# Notebook: a minibinder against a cupin domain protein

Target: Cupin type-2 domain-containing protein, from *Papillibacter cinnamivorans* DSM 12816.

Target sequence: MSKIESGNWDESLWEMLRPGIERVVFATGADSMSCTIGRVQNGHEVRPHSHPNEQIALVIQGECDYYVGGKPYRLKAGSWVTVPAGVEHYIHVYDSPVPCMQMDIFTPARPEYTEAYQKFVREQDAGK

Starting binder sequence: QPSHPFTAEEKAFSSDFFYVLIDFLKENGSITPADRAALYKEFRKSAGSLSEADAREVFDYAVRSAESAMQPD

Predicted complex (target, then binder):
């Protein structure tokens, strides 16, 4: 059974995954879904990828070009785009006036995201 | 995709090595073909009870999982 949780991603620990890209994994009590927010700076390395999970990509702050199946979609605060299972996609942030805060929702869940993020949080708590 | 559902032993080997791979990716940024070969040798030291075929599948699964985990979407 899913856990009932509430919180604010803005109060979470940000994990830097690559230069110019930070991530928070939140709402990990959900069983069938995963949620992440990335904080992406202009000039980051673009990395196309795919996965079997269906995804919704939303932008909370800033702007980006978000590519789905090779087609660019310009996203800004309040924008969203669907990513069908298996379709190649990626974010490109290059002219955003502020760091681009980009949220993803996945189904089914991505337990590898949760496990890696929780390892990071435990290491921060332990002072590792 | 694994050729069979993993046993409890295989899941434990995969889970334990996943964290080794996460640390490696944080330190090195990527896993090159040479890195993969060296990491497999390290994996086999702790997973000697598995057949070569099963060990390869468990290792490959752990690598895919770690690479996915460290790739922001």
């Amino acid at each position: 059974m899913s856990k009932i949780e509430s919180g604010n991603w803005d109060e979470s620990l940000w994990e830097m995954l690559r230069p110019g890209i930070e991530r928070v994994v939140f709402a990990t009590g959900a069983d069938s879904m995963s949620c992440t927010i990335g904080r992406v700076q202009n000039g980051h390395e673009v990395r196309p990828h795919s996965h079997p999970n269906e995804q919704i990509a939303l932008v909370i702050q800033g702007e980006c070009d978000y590519y789905v199946g090779g087609k660019p979609y310009r996203l800004k605060a309040g924008s969203w785009v669907t990513v069908p299972a298996g379709v190649e996609h990626y974010i490109h942030v290059y002219d955003s006036p502020v760091p681009c805060m980009q949220m993803d929702i996945f189904t089914p869940a991505r337990p590898e995201y949760t496990e890696a993020y929780q390892k990071f949080v435990r290491e921060q708590d332990a002072g590792k | 995709q694994p050729s069979h559902p993993f046993t409890a032993e295989e899941k434990a080997f995969s889970s334990d090595f996943f964290y080794v791979l996460i640390d490696f990716l944080k330190e090195n940024g990527s896993i090159t073909p040479a890195d993969r070969a060296a990491l497999y040798k390290e994996f086999r030291k702790s997973a000697g009870s598995l057949s070569e075929a099963d060990a390869r599948e468990v290792f490959d699964y752990a690598v895919r999982s770690a690479e996915s985990a460290m790739q922001p979407d």

The structures and outcomes below all come from a structure prediction model; none has been tested by experiment.

## Step 1: S68G + P72L

The starting design is the current lead. Ser68 sits in the binder's third helix, where its side chain hydrogen-bonds to the target's Arg110 and Glu112 and lies against Glu112. Pro72, in the tail just after that helix, rests on the target's Leu17 and Ile21. This step replaces both, with glycine and leucine.

Against the target, S68G + P72L makes for a much worse binder, by prediction. The model settles on no trustworthy placement, so no new contacts can be read. Glycine has no side chain to keep the serine's hydrogen bonds, which may contribute, but the pair cannot be separated here. The current lead stays as it was.

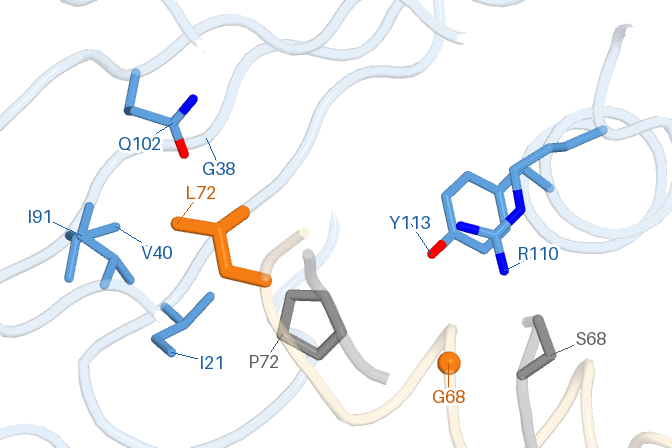
Close-up of P72L and S68G, with the old side chains gray, the new ones orange and the target's residues, including Ile21, Val40, Arg110 and Tyr113, blue. Each close-up shows one of several predicted models, with close polar atoms joined by dashes; the description keeps to bonds found in a majority of the models.

## Step 2: S14R + P72F

Ser14, on the binder's first helix, has no steady contact with the target. Pro72 still touches the target's Leu17 and Ile21. The substitutions bring in a long, positively charged side chain at 14 and a large aromatic one at 72.

Per the model, S14R + P72F probably boosts affinity for the target. Arg14 forms a salt bridge with the target's Glu115, while Phe72 keeps Leu17 and Ile21 and adds Gly38, Val40 and Ile91. The likely reason is opposite charge at one site and a broader greasy contact at the other, though this step alone cannot divide the credit. Both substitutions are carried forward in the new current lead.

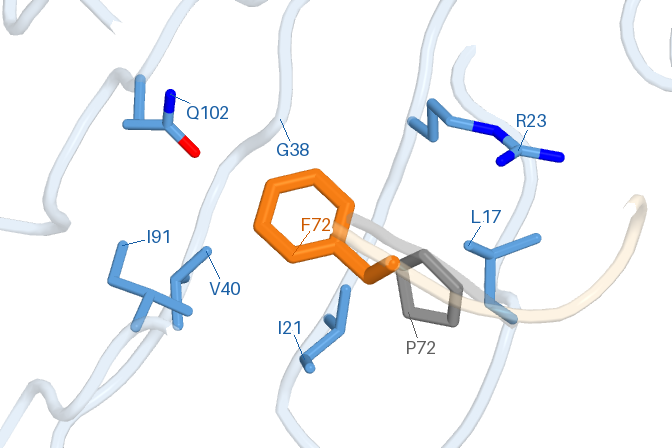
Close-up of P72F among the target's Leu17, Ile21, Gly38, Val40 and Ile91.

## Step 3: K26E

Lys26 lies toward the end of the binder's first helix. In the current lead it forms a salt bridge with the target's Glu15 and packs against the same residue. K26E swaps its positive charge for a negative one.

Assuming the binder acquires K26E, the complex with the target is predicted to be far less stable. Glu26 does gain a salt bridge with the target's Lys119, but it now sits near two target residues of its own charge, Glu15 and Glu123. That repulsion, with the loss of the Glu15 salt bridge, probably outweighs the gain. Lys26 stays.

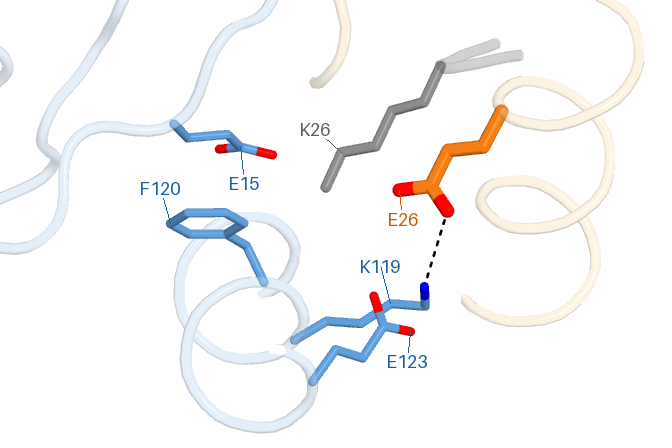
Close-up of K26E near the target's Glu15, Lys119 and Glu123.

## Step 4: K26N + F72R

Two contacts are altered together. Lys26 holds its salt bridge to the target's Glu15, and Phe72 lies on the target's Leu17, Ile21, Gly38, Val40 and Ile91. The substitutions give a neutral polar residue at 26 and a charged one at 72.

Computed for K26N + F72R: much weaker binding to the target. The predicted placement is too uncertain to yield contacts. Asparagine cannot replace the lysine's salt bridge, and arginine's charge is a poor match for a largely greasy patch; either may be to blame. The current lead is unchanged.

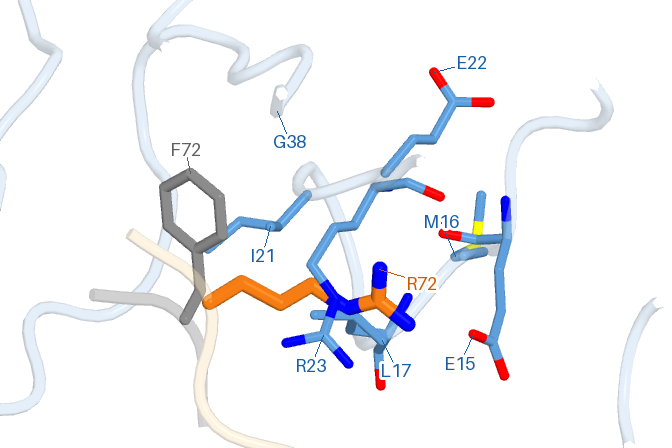
Close-up of F72R, laid onto the earlier design's pose, with the target's Leu17, Ile21, Arg23 and Gly38.

## Step 5: Y19K + D23Y

Both residues sit on the binder's first helix. Tyr19 packs on the target's Glu115 and Lys119 and hydrogen-bonds to Arg122. Asp23 has a salt bridge with Lys119, though the target's Glu123, of like charge, is close. The step puts lysine at 19 and tyrosine at 23.

Against the target, Y19K + D23Y makes for a much worse binder in the model's estimate. No dependable arrangement emerges to show new contacts. One plausible reason is charge: the pair adds a positive residue near the target's Lys119 and Arg122 while removing the negative one that paired with Lys119. Neither substitution is kept.

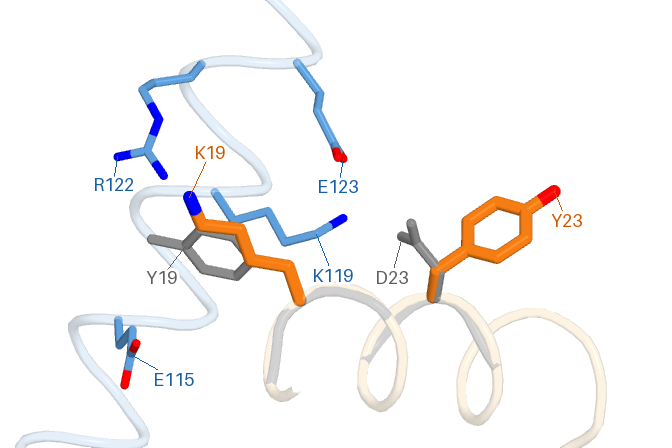
Close-up of Y19K and D23Y, laid onto the earlier design's pose, with the target's Glu115, Lys119, Arg122 and Glu123.

## Step 6: D73G

Asp73 is the binder's last residue. Its side chain hydrogen-bonds to the target's His49, His51, His89 and Tyr113, and forms a salt bridge with Arg110. It also packs on His49, Gln55, His89 and Phe106, while its backbone bonds to Tyr66. D73G removes the whole side chain.

Per the model, D73G probably boosts affinity for the target. The backbone of Gly73 now hydrogen-bonds to the target's His49, Gln55, Tyr66 and His89, and Phe72 gains contact with Gln102 while losing Leu17. The lost side-chain contacts would not have suggested this result; perhaps the smaller residue lets the tail's end fit more easily. D73G joins the current lead.

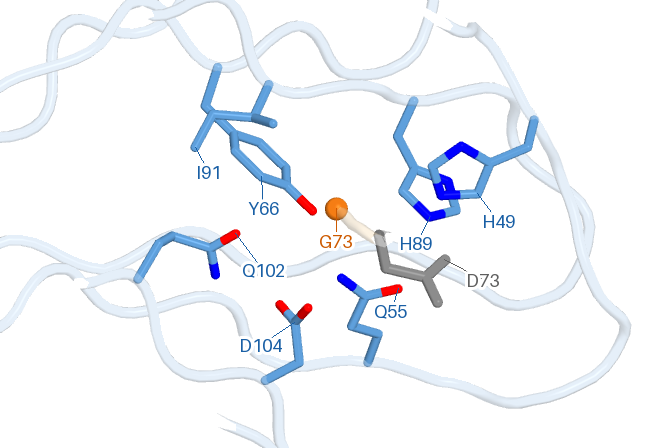
Close-up of D73G with the target's His49, Gln55, Tyr66 and His89.

## Step 7: F18Y

Phe18, on the binder's first helix, packs its ring against the target's Glu112, Glu115 and Ala116. F18Y keeps the aromatic ring and adds a hydroxyl group.

Assuming the binder acquires F18Y, the complex with the target is expected to be far less stable. Tyr18 hydrogen-bonds to the backbone of the target's Glu112 and still touches Glu115 and Ala116, but no longer packs on Glu112. Nearby, Ile22 loses Ala116. The added polar group probably costs more in packing than its hydrogen bond returns. Phe18 remains.

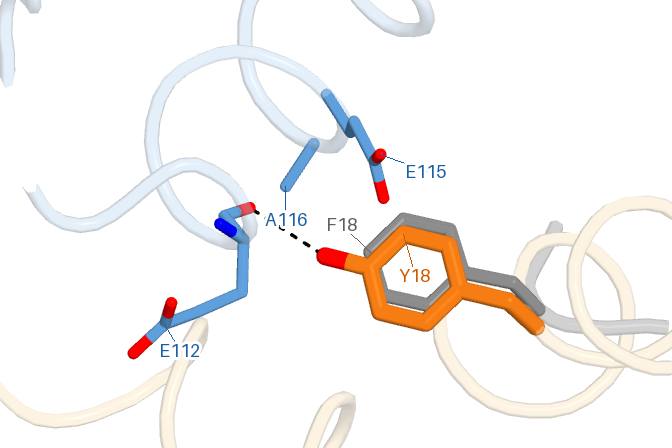
Close-up of F18Y beside the target's Glu112, Glu115 and Ala116.

## Step 8: F18R

The same position is tried with a different chemistry. Phe18 still lies on the target's Glu112, Glu115 and Ala116; F18R trades its ring for a long, positively charged side chain.

Computed for F18R: weaker binding to the target. Arg18 forms a salt bridge with the target's Glu115, but the one from the binder's Arg14 to that same glutamate disappears, as does the packing of Ile22 on the target's Lys119. The likely reason is that one charge pair merely replaces another while the greasy contact is lost. The current lead keeps Phe18.

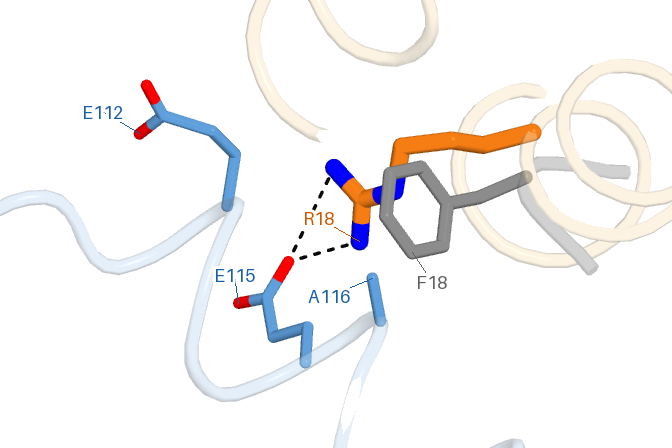
Close-up of F18R with the target's Glu112, Glu115 and Ala116.

## Step 9: R14S + F72P

This step returns two positions to their starting residues while Gly73 stays in place. Arg14 holds a salt bridge with the target's Glu115, and Phe72 packs on the target's Ile21, Gly38, Val40, Ile91 and Gln102.

Against the target, R14S + F72P makes for a much worse binder, as modelled. The binder is not placed with enough confidence to list contacts. Serine cannot supply the lost charge, and proline offers less surface than phenylalanine, so both changes may hurt. Arg14 and Phe72 stay.

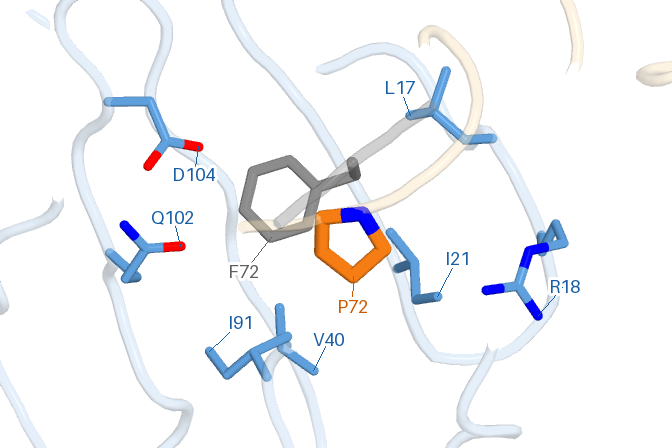
Close-up of F72P with the target's Leu17, Ile21, Val40, Ile91 and Gln102.

## Step 10: F72I + G73N

The substitutions fall on the binder's last two residues. Phe72 spans the target's Ile21, Gly38, Val40, Ile91 and Gln102, and the backbone of Gly73 bonds to His49, Gln55, Tyr66 and His89. Isoleucine is greasy but smaller than phenylalanine; asparagine is larger than glycine and polar.

Per the model, F72I + G73N probably lowers affinity for the target by a wide margin. Ile72 reaches only the target's Ile21. Asn73 packs on Phe106 but keeps just one backbone hydrogen bond, to His89. The smaller side chain at 72 and the bulkier one at 73 may both loosen the tail, in shares this pair cannot reveal. The current lead stands.

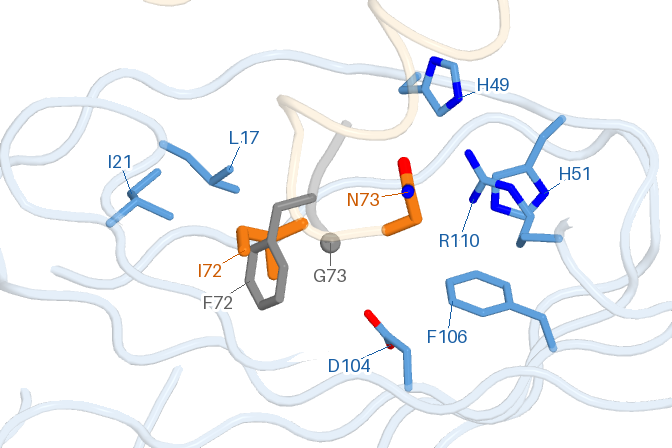
Close-up of G73N and F72I with the target's Leu17, Ile21, His49 and Phe106.

## Step 11: R14A

Here Arg14 changes alone. Its contact is the salt bridge with the target's Glu115, and alanine is too short and uncharged to make one.

Assuming the binder acquires R14A, the complex with the target is predicted to be less stable. Ala14 has no steady contact with the target, and Ile22 loses its packing on Lys119. Loss of the charge pair is the probable reason, which supports a useful role for Arg14 in its own right. It stays.

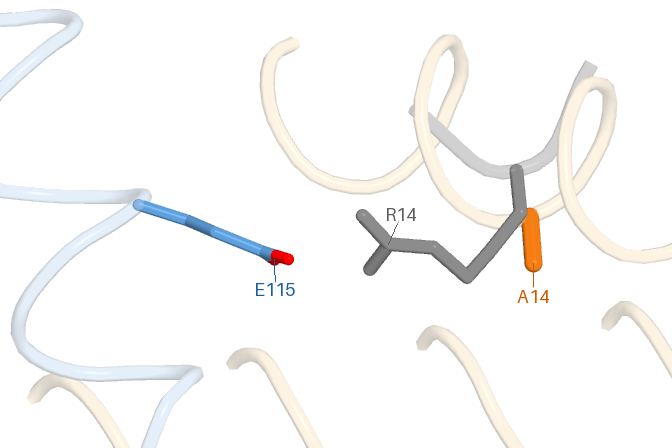
Close-up of R14A beside the target's Glu115.

## Step 12: A69L

Ala69, in the binder's third helix, packs on the target's Glu112, and its backbone hydrogen-bonds to Arg23. A69L keeps the greasy character but adds bulk.

Computed for A69L: much weaker binding to the target. Leu69 keeps both earlier contacts and adds packing on the target's Tyr113 and Ala116. Elsewhere, though, Arg14 loses its salt bridge with Glu115, Phe18 loses its packing on that residue, and Tyr19 loses its hydrogen bond to Arg122. The larger side chain probably crowds the interface and disturbs the first helix's contacts. Ala69 is retained.

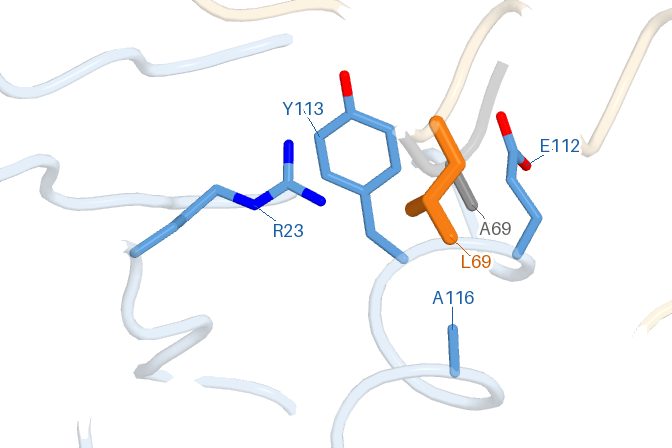
Close-up of A69L with the target's Arg23, Glu112, Tyr113 and Ala116.

## Step 13: I22A

Ile22, on the binder's first helix, packs on the target's Ala116 and Lys119. I22A shortens this greasy side chain.

Against the target, I22A makes for a worse binder, according to the prediction. Ala22 has no steady contact with the target, and Met70 in the third helix loses its packing on Leu17. The likely reason is simply size: alanine is too small to fill the isoleucine's place. The current lead does not change.

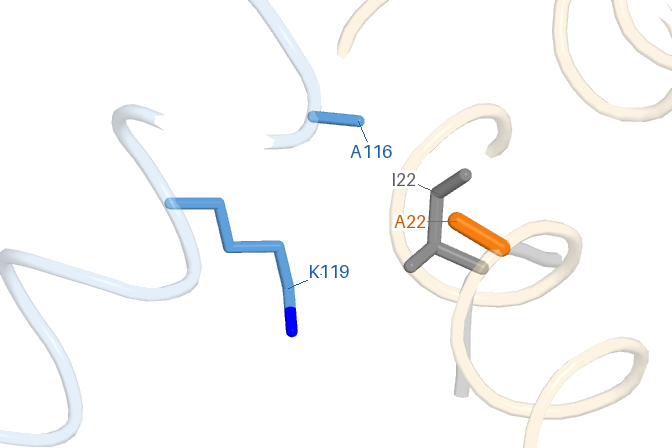
Close-up of I22A near the target's Ala116 and Lys119.

## Step 14: S15I + D23Y

Ser15, on the binder's first helix, makes only marginal contact with the target's Glu115. Asp23 has its salt bridge with Lys119, with Glu123 close by. The substitutions place a greasy residue at 15 and an aromatic one at 23.

Per the model, S15I + D23Y probably lowers affinity for the target severely. The binder shifts in its predicted pose. Tyr23 packs on the target's Phe120 and Gln124, and Ile15 just grazes Pro111, while Arg14's salt bridge and Phe18's packing on Glu115 and Ala116 are lost. Giving up the charge pair at 23 may be part of the cause, but the two substitutions are not separated. Neither is carried forward.

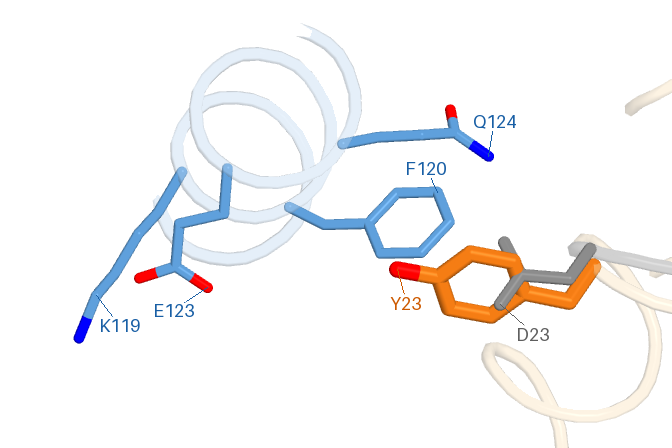
Close-up of D23Y with the target's Lys119, Phe120, Glu123 and Gln124.

## Step 15: Y19D

Tyr19 packs on the target's Glu115 and Lys119 and hydrogen-bonds to Arg122. Y19D replaces the aromatic ring with a short, negatively charged side chain.

Assuming the binder acquires Y19D, the complex with the target is predicted to be more stable. Asp19 forms a salt bridge with the target's Arg122 and still packs on Lys119, although Glu115, of like charge, is near. Attraction to the positive residues probably outweighs that repulsion. Y19D enters the current lead.

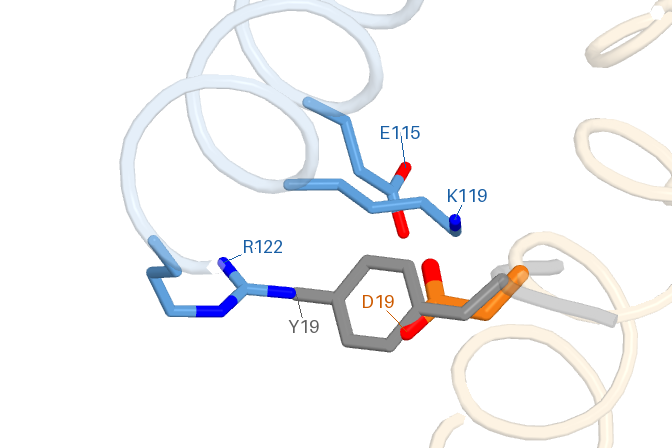
Close-up of Y19D with the target's Glu115, Lys119 and Arg122.

## Step 16: I22E

Ile22 is changed again, now with Asp19 beside it on the helix. It packs on the target's Ala116 and Lys119; I22E substitutes a negatively charged residue.

Computed for I22E: much weaker binding to the target. Glu22 still packs on Ala116 but comes near the target's Glu15, a like charge, and loses Lys119. Phe18 also gives up Glu112, and Asp19 its salt bridge with Arg122. Charge in place of a greasy contact, close to another negative residue, is the probable reason. Ile22 stays.

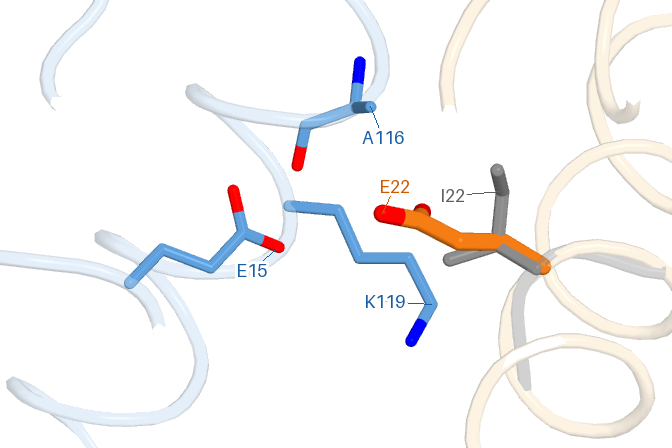
Close-up of I22E with the target's Glu15, Ala116 and Lys119.

## Step 17: S15G

Ser15 has only a marginal contact with the target's Glu115. S15G removes its small side chain.

Against the target, S15G makes for an essentially unchanged binder, by the model's reckoning. Gly15 has the same slight contact with Glu115, so there was probably little side-chain contribution to lose. The current lead keeps Ser15.

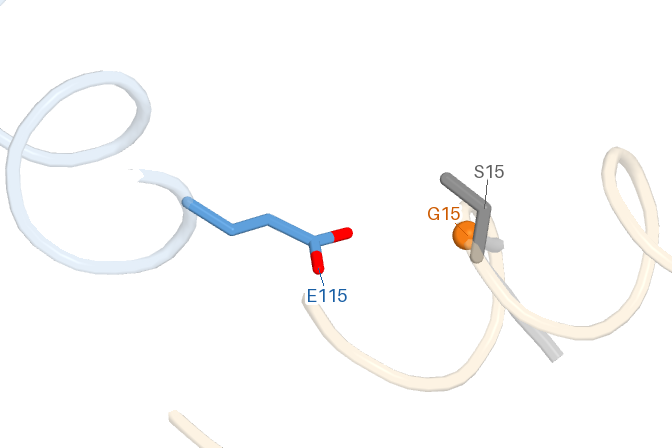
Close-up of S15G beside the target's Glu115.

## Step 18: G73Y

Gly73 ends the binder with backbone hydrogen bonds to the target's His49, Gln55, Tyr66 and His89. G73Y puts a large aromatic side chain there.

Per the model, G73Y probably lowers affinity for the target greatly. Tyr73 packs on the target's Ile21, Gly38, Ile91 and Gln102, and its side chain bonds to the backbone of Gly38, yet all four earlier backbone bonds vanish. Lys26 and Met70 also lose packing on Glu15 and Leu17. The ring is probably too bulky for the glycine's site. Gly73 remains.

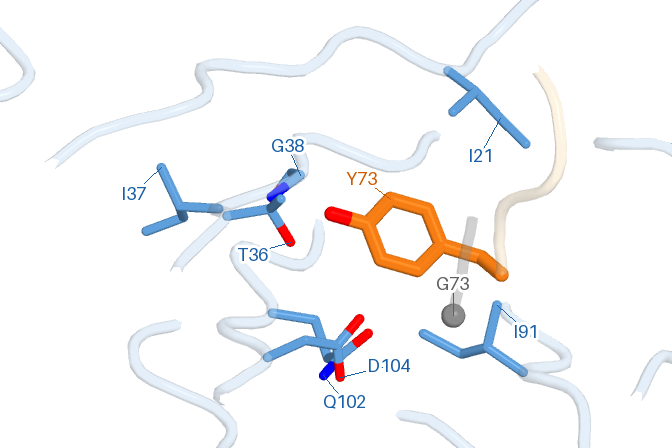
Close-up of G73Y with the target's Ile21, Gly38, Ile91 and Gln102.

## Step 19: A69E

Ala69 packs on the target's Glu112, with its backbone bonded to Arg23. A69E makes this small residue longer and negatively charged.

Assuming the binder acquires A69E, the complex with the target is expected to be far less stable. Glu69 gains a salt bridge with the target's Arg23 and packs on Tyr113 and Ala116, but lies near Glu15, a like charge. Asp19 exchanges its salt bridge with Arg122 for one with Lys119, and Phe18 loses Glu115. Added bulk and repulsion probably outweigh the new charge pair. The current lead keeps Ala69.

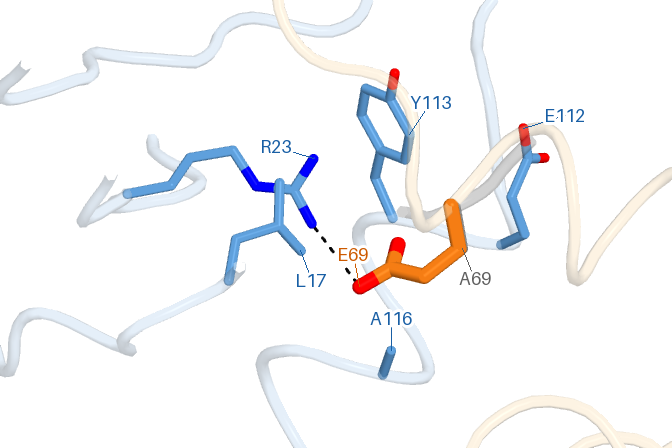
Close-up of A69E with the target's Arg23, Glu112, Tyr113 and Ala116.

## The design that results

The best design overall is the lead from step 15, which carries S14R, Y19D, P72F and D73G. It is predicted to bind far better than the starting design, with a confidently modelled interface.

Final binder sequence: QPSHPFTAEEKAFRSDFFDVLIDFLKENGSITPADRAALYKEFRKSAGSLSEADAREVFDYAVRSAESAMQFG

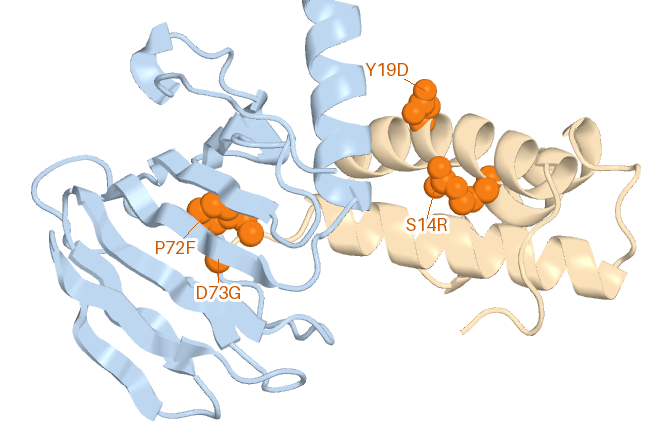
The whole final complex, with the target pale blue, the binder pale orange and the side chains that differ from the start shown as orange spheres.

## What this target wants from a binder

The predictions favor a first helix that combines greasy packing with well-placed charge. Position 18 wants phenylalanine against the target's Glu112, Glu115 and Ala116; both tyrosine and arginine fare worse. Position 22 wants isoleucine, since alanine is too small and glutamate brings unwelcome charge.

Around them, charges should oppose those of the target. Arginine at 14 suits Glu115, and lysine at 26 suits Glu15, where glutamate is strongly disfavored. Aspartate at 19 suits Arg122 and is predicted to be better than tyrosine. Aspartate at 23 pairs with Lys119; tyrosine there appears only in failing pairs, so its own effect is uncertain. Position 15 tolerates glycine and seems to matter little.

In the third helix, position 69 should stay small: leucine and glutamate both gain contacts yet fare much worse. Serine at 68 offers hydrogen bonds to Arg110 and Glu112, but its replacement was tried only alongside another substitution.

In the tail, the predictions favor phenylalanine at 72, spread over Ile21, Gly38, Val40 and Ile91. Every alternative there came with a second substitution, so that preference is likely rather than isolated. Glycine at 73 is better supported: aspartate and tyrosine are each predicted to be worse, and asparagine fails in a pair. The things to avoid are bulk at 69 and 73, lost greasy surface at 18 and 22, and negative charge near Glu15.